# A nanobody interface with 4-carboxymuconolactone decarboxylase

## The starting interface

The starting design was a 124-residue nanobody that lay along the N-terminal helices of 4-carboxymuconolactone decarboxylase and an adjoining loop.

Target sequence: MDRDTYDKGLAIRTAVLGEDYVRKAAGNVDAFSKPLQDLVTEYCWGAVWGREGLELKTRSMLNLAMIAVLNRPNELSTHIRGALTNGVTREEICEIFLQVGVYAGIPAAVDSFRLARAVFADLDKERA

Starting nanobody: EVQLLESGGGEVQPGGSLRLSCAASGFTVSSNAVSWYRQAPGKQREWVSTITRKGTTAYAESVKGRFTISRDNAKNTLYLQMSSLRAEDTAVYYCAKWRVDDDDDGYQVIDYYWGQGTLVTVKP

In silico complex, binder last:
């Protein structure tokens, strides 16, 4: 594990997914799952998200499409929140999931829209 | 106890420059990762820059080439040198650090430490 890449990864993960999420996710990490969490922080967030060449917003948009196709609803809900933090708009999320529907199948799009509407409702309550 | 105190904010014209400082206590900036974040009115806090434990620097794409993070180990202080400022750089700027530990049961604990922030306003 490269400690510099890990440090960069944690800073970026915190900004994209939010402090509350990252702290809670860390609280579920034990000795068994720690190697995966370290890998996610270093390899995913530090080594890829932290690369120049794509803005964080663009990386979030790509991630939404891929996660929607992989059918991972927990990760999708988390990354919908992260995408909004990165400046992806609700209208852009609509366009992304339409693209998923055309290229990967309508059921994935339907599920992704349902999850997005739930996230938007939760965010609207938090702002109220 | 860990404390972070930002200063150096103010009003500046577009294209201008400003240097922010973050005075640290309760830890040594030379051996810790520390980051700058910012929050514009009505927006979520966003990452700006990080200097790692080994001194490697990283920047958000929106500030790359315009902002420089640095530290002065003798003063235990972090800096953010900002140049070519734009209206979209208007925000409250925060310095932050974290500590990652394991608890007695082996679960990971992350403690975040934030300063109070310093306001930067780039006039239209």

All structures and binding changes were computed, not measured in the laboratory. Numbering is sequential along each chain and follows no antibody scheme.

The binder's CDR2 loop covered the target's charged N-terminal end, where binder Thr52 and Thr56 hydrogen-bonded to target Asp4 and binder Arg53 formed a salt bridge with target Asp7. In CDR3, Trp98 rested on target Asp7, Leu10 and Ala11, and Tyr112 on target Thr14 and Glu19, while Tyr107 and Gln108 met the target between Ala26 and Asp30. Framework residues Tyr37 and Trp47 lay against target Ala15.

Each round applied one or two swaps to the template, meaning the best design up to that point.

## CDR3 and the contacts around target Asp4 and Asp7

Round 1 introduced the CDR3 swap Gly106Val, which left predicted binding about as it was. Glycine had only grazed target Val29, Asp30 and Ala31, whereas valine reached target Lys34. The binder shifted, gaining salt bridges to target Glu19 and Asp2 but losing framework contacts from Tyr37 and Trp47. These changes may have offset one another, and the template was retained.

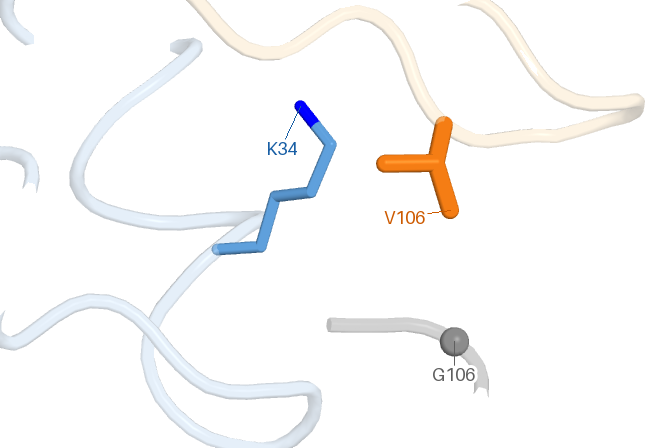
Gly106Val near target Lys34, with the old binder laid onto the new pose, the old side chain gray, the new one orange and the target's residues blue. Only one of the repeated predictions is pictured each time, with dashes for its possible hydrogen bonds; some don't hold up in repeat predictions, and the text doesn't count them.

In round 2 the binder was altered by Thr52Arg, and its predicted grip loosened greatly. Threonine had hydrogen-bonded to target Asp4 and nestled against Asp4 and Asp7. The variant could not be placed reliably and was dropped. Although arginine complements acidic residues in charge, it was possibly too long for this site.

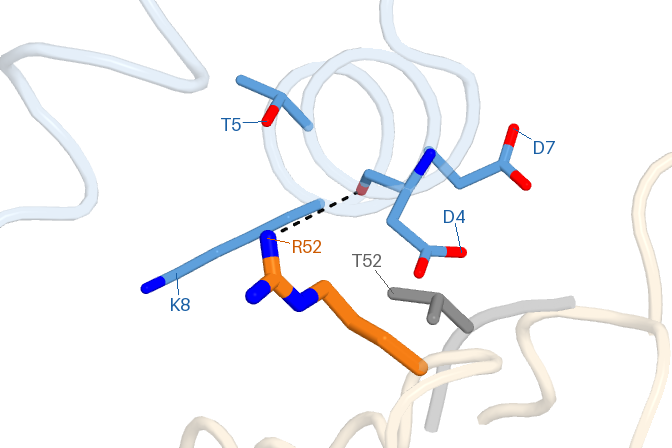
Thr52Arg with target Asp4, Thr5, Asp7 and Lys8.

The modeled complex in round 3 suggested that Ala33Asn with Trp98Tyr loosened binding, so neither was kept. Both new side chains hydrogen-bonded to the backbone of target Asp7, but tyrosine retained only the Leu10 portion of tryptophan's packing, and binder Tyr37 and Trp47 lost contacts. The polar bonds apparently did not repay the lost packing, though neither swap was isolated.

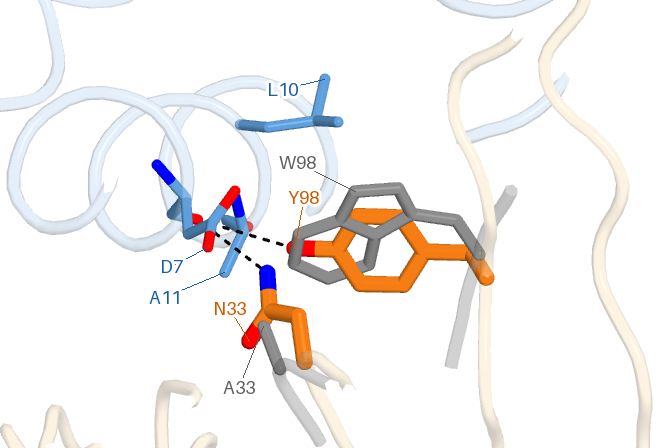
Trp98Tyr and Ala33Asn with target Asp7, Leu10 and Ala11.

In round 4, Thr52Asn seemed highly unfavorable to predicted binding and was discarded. Where threonine had fitted against target Asp4 and Asp7, asparagine yielded no dependable arrangement. Since a small polar replacement failed as arginine had, the site probably depended on threonine's branched shape and the position of its hydroxyl.

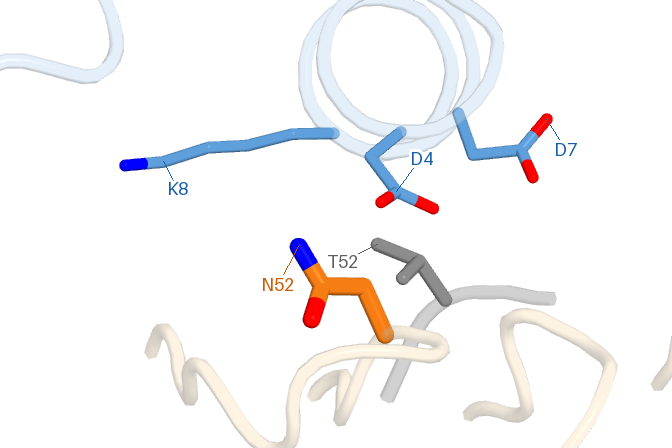
Thr52Asn with target Asp4, Asp7 and Lys8.

Under Trp98Tyr and Tyr112Pro in round 5, predicted affinity fell steeply, and the template stood. The original rings had covered the target from Asp7 to Glu19, and the variant's placement was uncertain. Proline removes an aromatic surface and constrains the backbone, which may have distorted CDR3, but its share of the loss was unresolved.

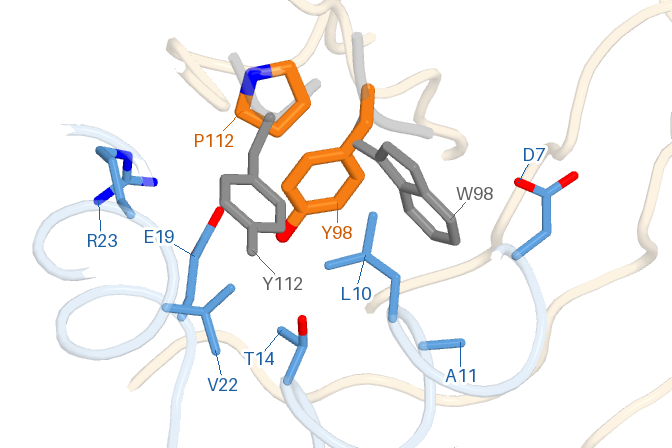
Tyr112Pro and Trp98Tyr with target Asp7, Leu10, Ala11, Thr14 and Glu19.

The outcome of Asp102Glu in round 6 was a complex predicted to be more stable, and this design became the template. Aspartate had only brushed target Lys34, and glutamate, equally charged but one methylene longer, made no lasting target contact. The contacts did not explain the gain.

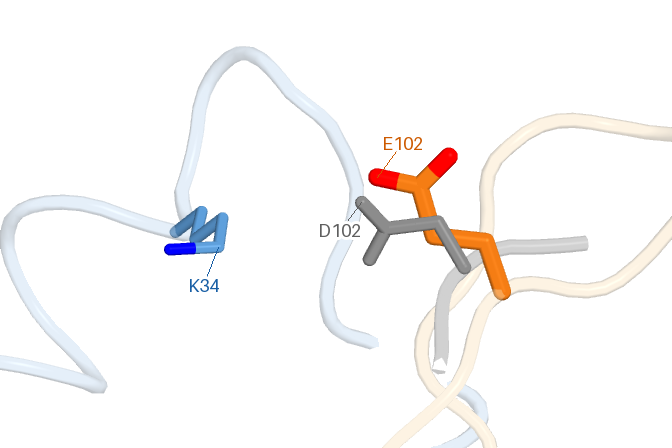
Asp102Glu with target Lys34.

Round 7 paired Ala33His in CDR1 with Tyr112Lys in CDR3, which greatly weakened predicted binding, and both were dropped. Alanine had sat against target Asp7 and tyrosine against target Thr14 and Glu19, but the new contacts could not be assigned. Crowding by histidine or loss of the tyrosine ring could have been responsible.

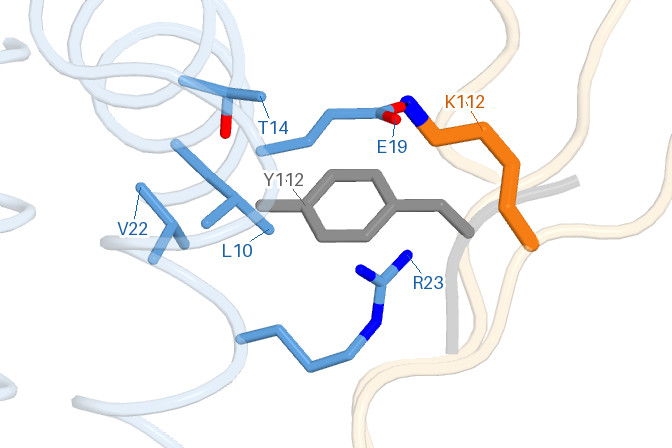
Tyr112Lys with target Leu10, Thr14, Glu19, Val22 and Arg23.

## The target's Val29 loop and N-terminal end

In round 8 the binder was altered by Gln108Tyr, and its predicted grip loosened. Tyrosine preserved glutamine's packing on target Ala26 and Val29 and its backbone bond to Val29, adding contact with target Lys34 and a hydrogen bond to target Tyr6. Neighboring binder Tyr107 lost touch with target Gly27, but the contacts offered no clear cause. Glutamine stayed.

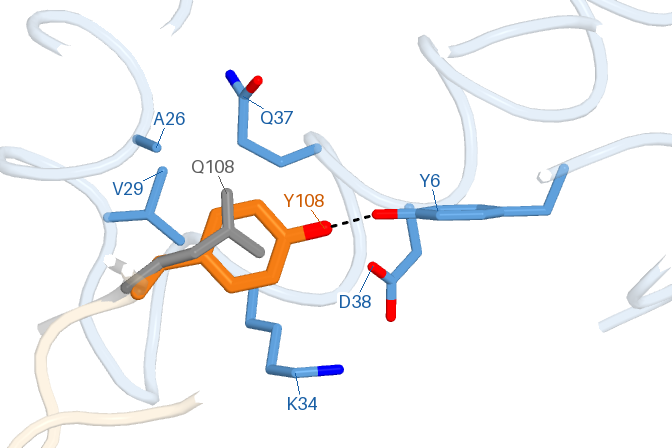
Gln108Tyr with target Tyr6, Ala26, Val29 and Lys34.

The modeled complex in round 9 suggested that Lys54Arg did not appreciably change binding, and it was not adopted. Both residues lay against target Asp4 and made a backbone hydrogen bond with it, consistent with one long, positive side chain standing in for another.

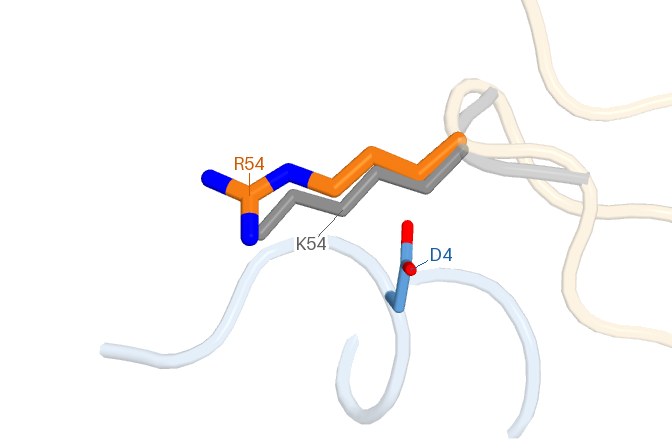
Lys54Arg with target Asp4.

Placed in the template in round 10, Gly106Trp seemed unfavorable to predicted binding and was set aside. The indole settled on target Asp30 and Ala31, which glycine had scarcely reached, but binder Tyr107 lost its contacts with target Gly27, Asn28 and Asp30. Valine had been tolerated here, so the larger ring may have displaced its neighbor.

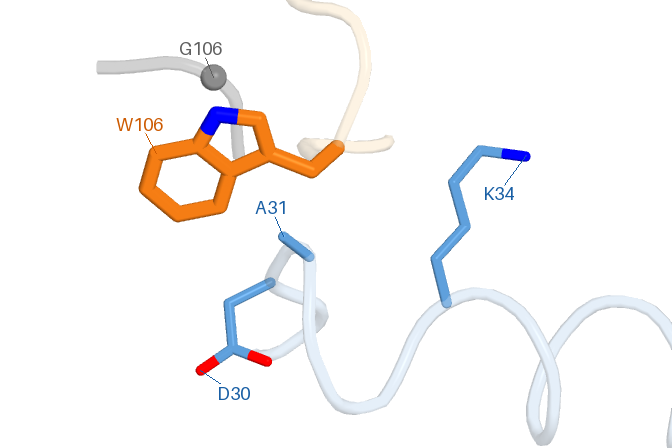
Gly106Trp with target Asp30, Ala31 and Lys34, the old binder laid onto the new pose.

Under Lys54His and Ala58Asp in round 11, predicted affinity dropped sharply, and neither was kept. Histidine added a hydrogen bond to the existing contacts with target Asp4, and aspartate added a salt bridge to target Lys8, where alanine had simply packed. These contacts did not account for the loss, although stripping water from a carboxylate can cost more than a salt bridge returns.

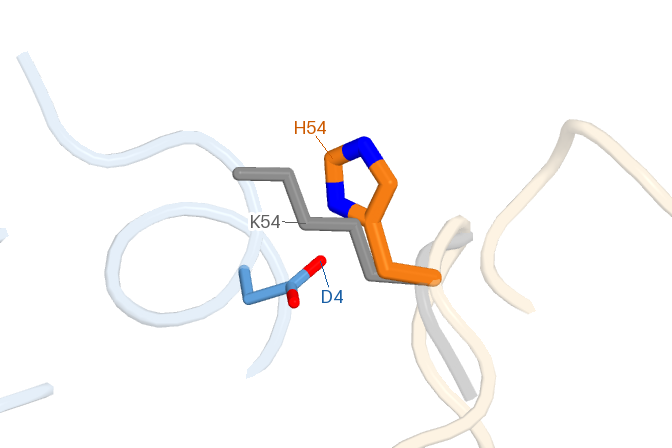
Lys54His with target Asp4.

## The aromatic side chains of CDR3

The outcome of Tyr112Phe in round 12 was a predicted stabilization of the complex, and the swap entered the template. Without its hydroxyl, the ring lost its hydrogen bond and packing with target Thr14 but stayed on target Glu19. The binder shifted, giving up Tyr37 and Trp47 contacts while its Thr52 reached target Lys8 and its Arg53 gained a backbone hydrogen bond with target Asp4. The benefit may have come from this repositioning.

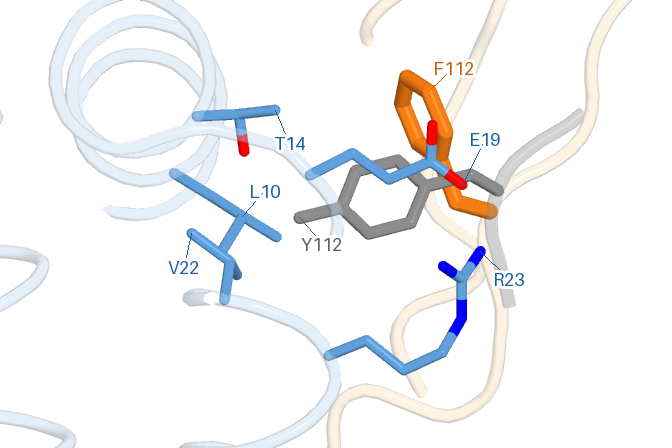
Tyr112Phe with target Leu10, Thr14, Glu19, Val22 and Arg23.

Round 13 introduced Trp98Pro near the start of CDR3, which weakened predicted binding. In the shifted template, tryptophan had spanned target Leu10, Thr14, Val22 and Arg23 and hydrogen-bonded to Thr14. Proline made no persistent contact, and gains elsewhere apparently could not replace that broad surface. Tryptophan was retained.

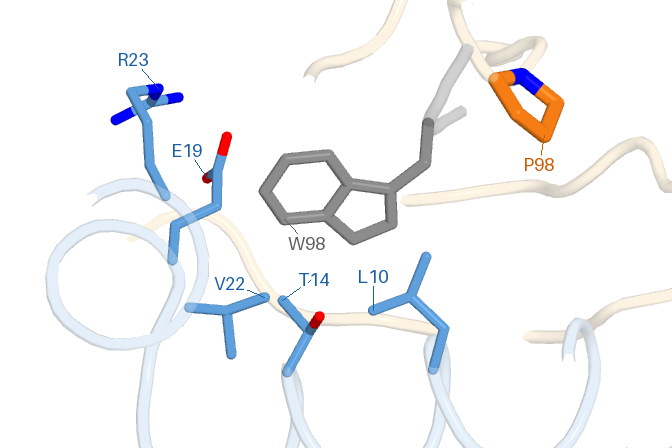
Trp98Pro with target Leu10, Thr14, Glu19, Val22 and Arg23.

In round 14 the binder was altered by Tyr107Ala, and its predicted grip became far looser. In this template, tyrosine had lain against target Met1, Arg3, Tyr6 and Asp38 and hydrogen-bonded to the Arg3 backbone. Alanine made only a backbone bond to target Val29, and the binder moved, separating its Trp98 from target Thr14. The ring probably helped anchor CDR3, and it remained in the template.

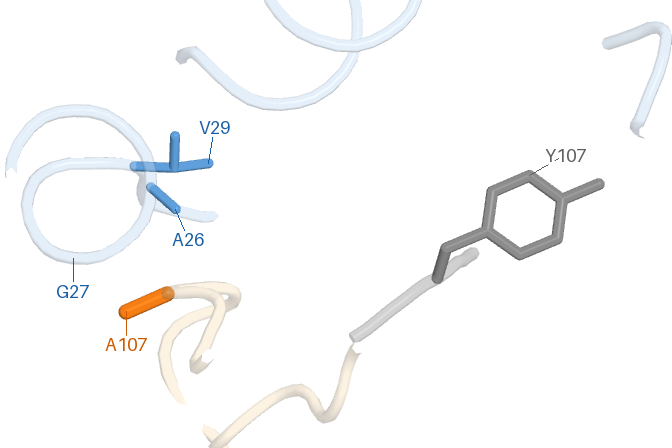
Tyr107Ala with target Ala26, Gly27 and Val29, the old binder laid onto the new pose.

## CDR2 and the far side of CDR3

Modeling in round 15 suggested that Lys54Tyr with Ile110Tyr loosened binding severely, and the pair was rejected. Lysine had formed a salt bridge with target Asp2 and contacted Asp4, while isoleucine had no consistent target partner in this template. No trustworthy pose emerged, so the contacts could not show which swap was responsible.

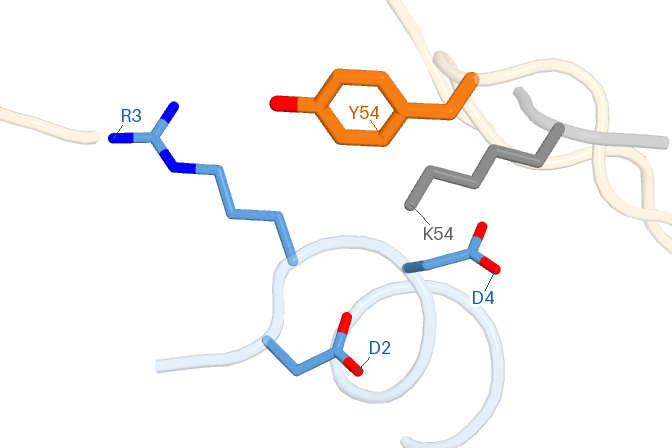
Lys54Tyr with target Asp2, Arg3 and Asp4.

In round 16, Lys54Tyr with Ala58Leu seemed favorable to predicted binding, and both joined the template. Tyrosine gave up lysine's salt bridge to target Asp2 and lay against target Arg3 and Asp4. Leucine packed against target Lys8 and Ile12, where alanine had only skimmed Lys8, and the binder shifted to bring its Arg53 onto target Asp7. Leucine plausibly suited Ile12 and the nonpolar stem of Lys8, though neither swap was tested alone. The result also pointed to Ile110Tyr, alone or in combination, as the liability in round 15.

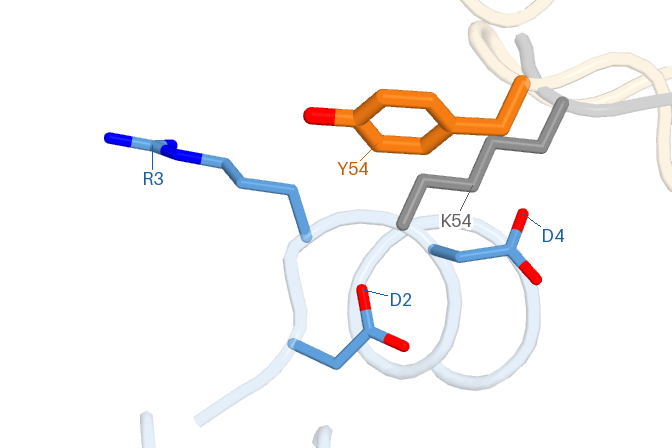
Lys54Tyr with target Asp2, Arg3 and Asp4.

Under Tyr107Leu and Phe112Leu in round 17, predicted affinity moved downward, and the template stood. Tyrosine had by then covered target Gly27, Asn28 and Asp30, of which leucine reached only Asp30. At position 112, leucine lost phenylalanine's contacts with target Thr14 and Glu19. Hydrophobicity without a flat ring seemed insufficient at one or both sites.

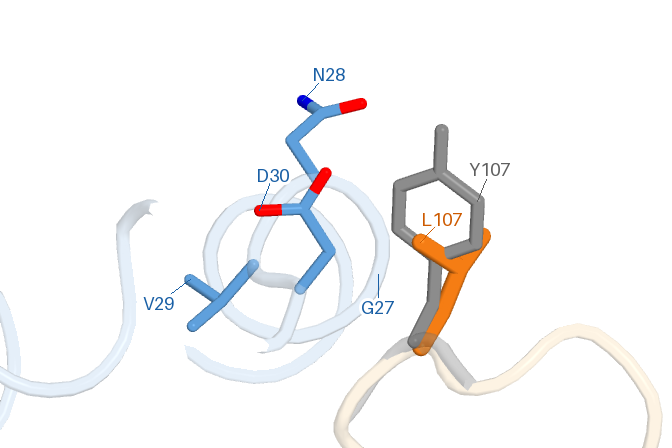
Tyr107Leu with target Gly27, Asn28, Val29 and Asp30.

The outcome of Arg53Tyr with Thr56Asn in round 18 was a complex predicted to be less stable, and neither was kept. Tyrosine removed a like-charge approach to target Arg3 but also the salt bridge to target Asp7. Asparagine preserved threonine's hydrogen bond to target Asp4 but not its packing on Lys8, and binder Leu58 left target Ile12. Any of these losses could have contributed.

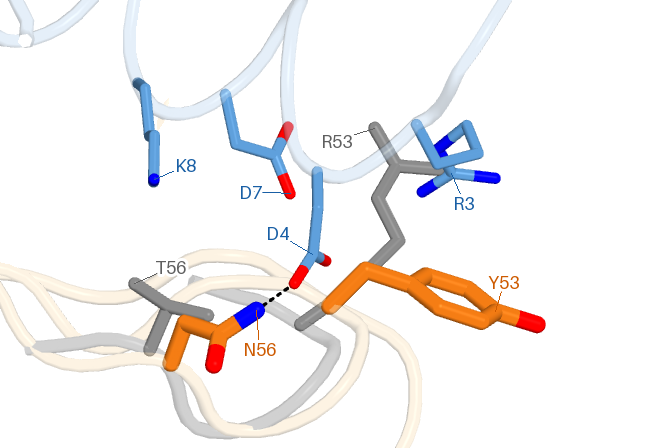
Arg53Tyr and Thr56Asn with target Arg3, Asp4, Asp7 and Lys8.

## The interface as a whole

The best design came from round 16 and carried Lys54Tyr, Ala58Leu, Asp102Glu and Tyr112Phe. It was predicted to bind far better than the starting nanobody, through a confidently modeled interface.

Final nanobody: EVQLLESGGGEVQPGGSLRLSCAASGFTVSSNAVSWYRQAPGKQREWVSTITRYGTTLYAESVKGRFTISRDNAKNTLYLQMSSLRAEDTAVYYCAKWRVDEDDDGYQVIDFYWGQGTLVTVKP

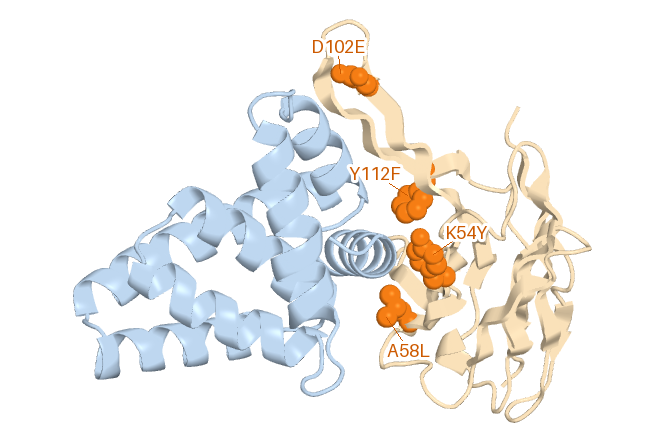
The whole final complex, with the target pale blue, the binder pale orange and the side chains that differ from the start as orange spheres.

At the target's N-terminal end, the predictions favored polar CDR2 contacts flanked by packing. Binder Thr52 and Thr56 hydrogen-bonded to target Asp4, and binder Arg53 paired with target Asp7. Tyrosine at 54 and leucine at 58 were favored together, covering target Arg3, Asp4, Lys8 and Ile12.

In CDR3, the predictions favored broad aromatic side chains: Trp98 over target Leu10 and Thr14, Tyr107 along target Gly27, Asn28 and Asp30, and Phe112 on target Thr14 and Glu19. Binder Gln108 supplied a backbone bond to target Val29, and binder Ile110 covered target Leu10, Val22 and Ala26. Glutamate was preferred at 102 for no evident reason. Salt bridges from binder Arg45 and Asp111 to target Glu19 and Arg23, respectively, were present but untested.

The predictions argued against arginine or asparagine at 52, loss of the rings at 98 and 107, and bulky aromatics at 106 or 108. Less certainly, because these came in pairs, they disfavored larger residues at 33, tyrosine at 53 or 110, aspartate at 58 and nonaromatic residues at 112. An added hydrogen bond or salt bridge was not by itself a reliable sign of better predicted binding.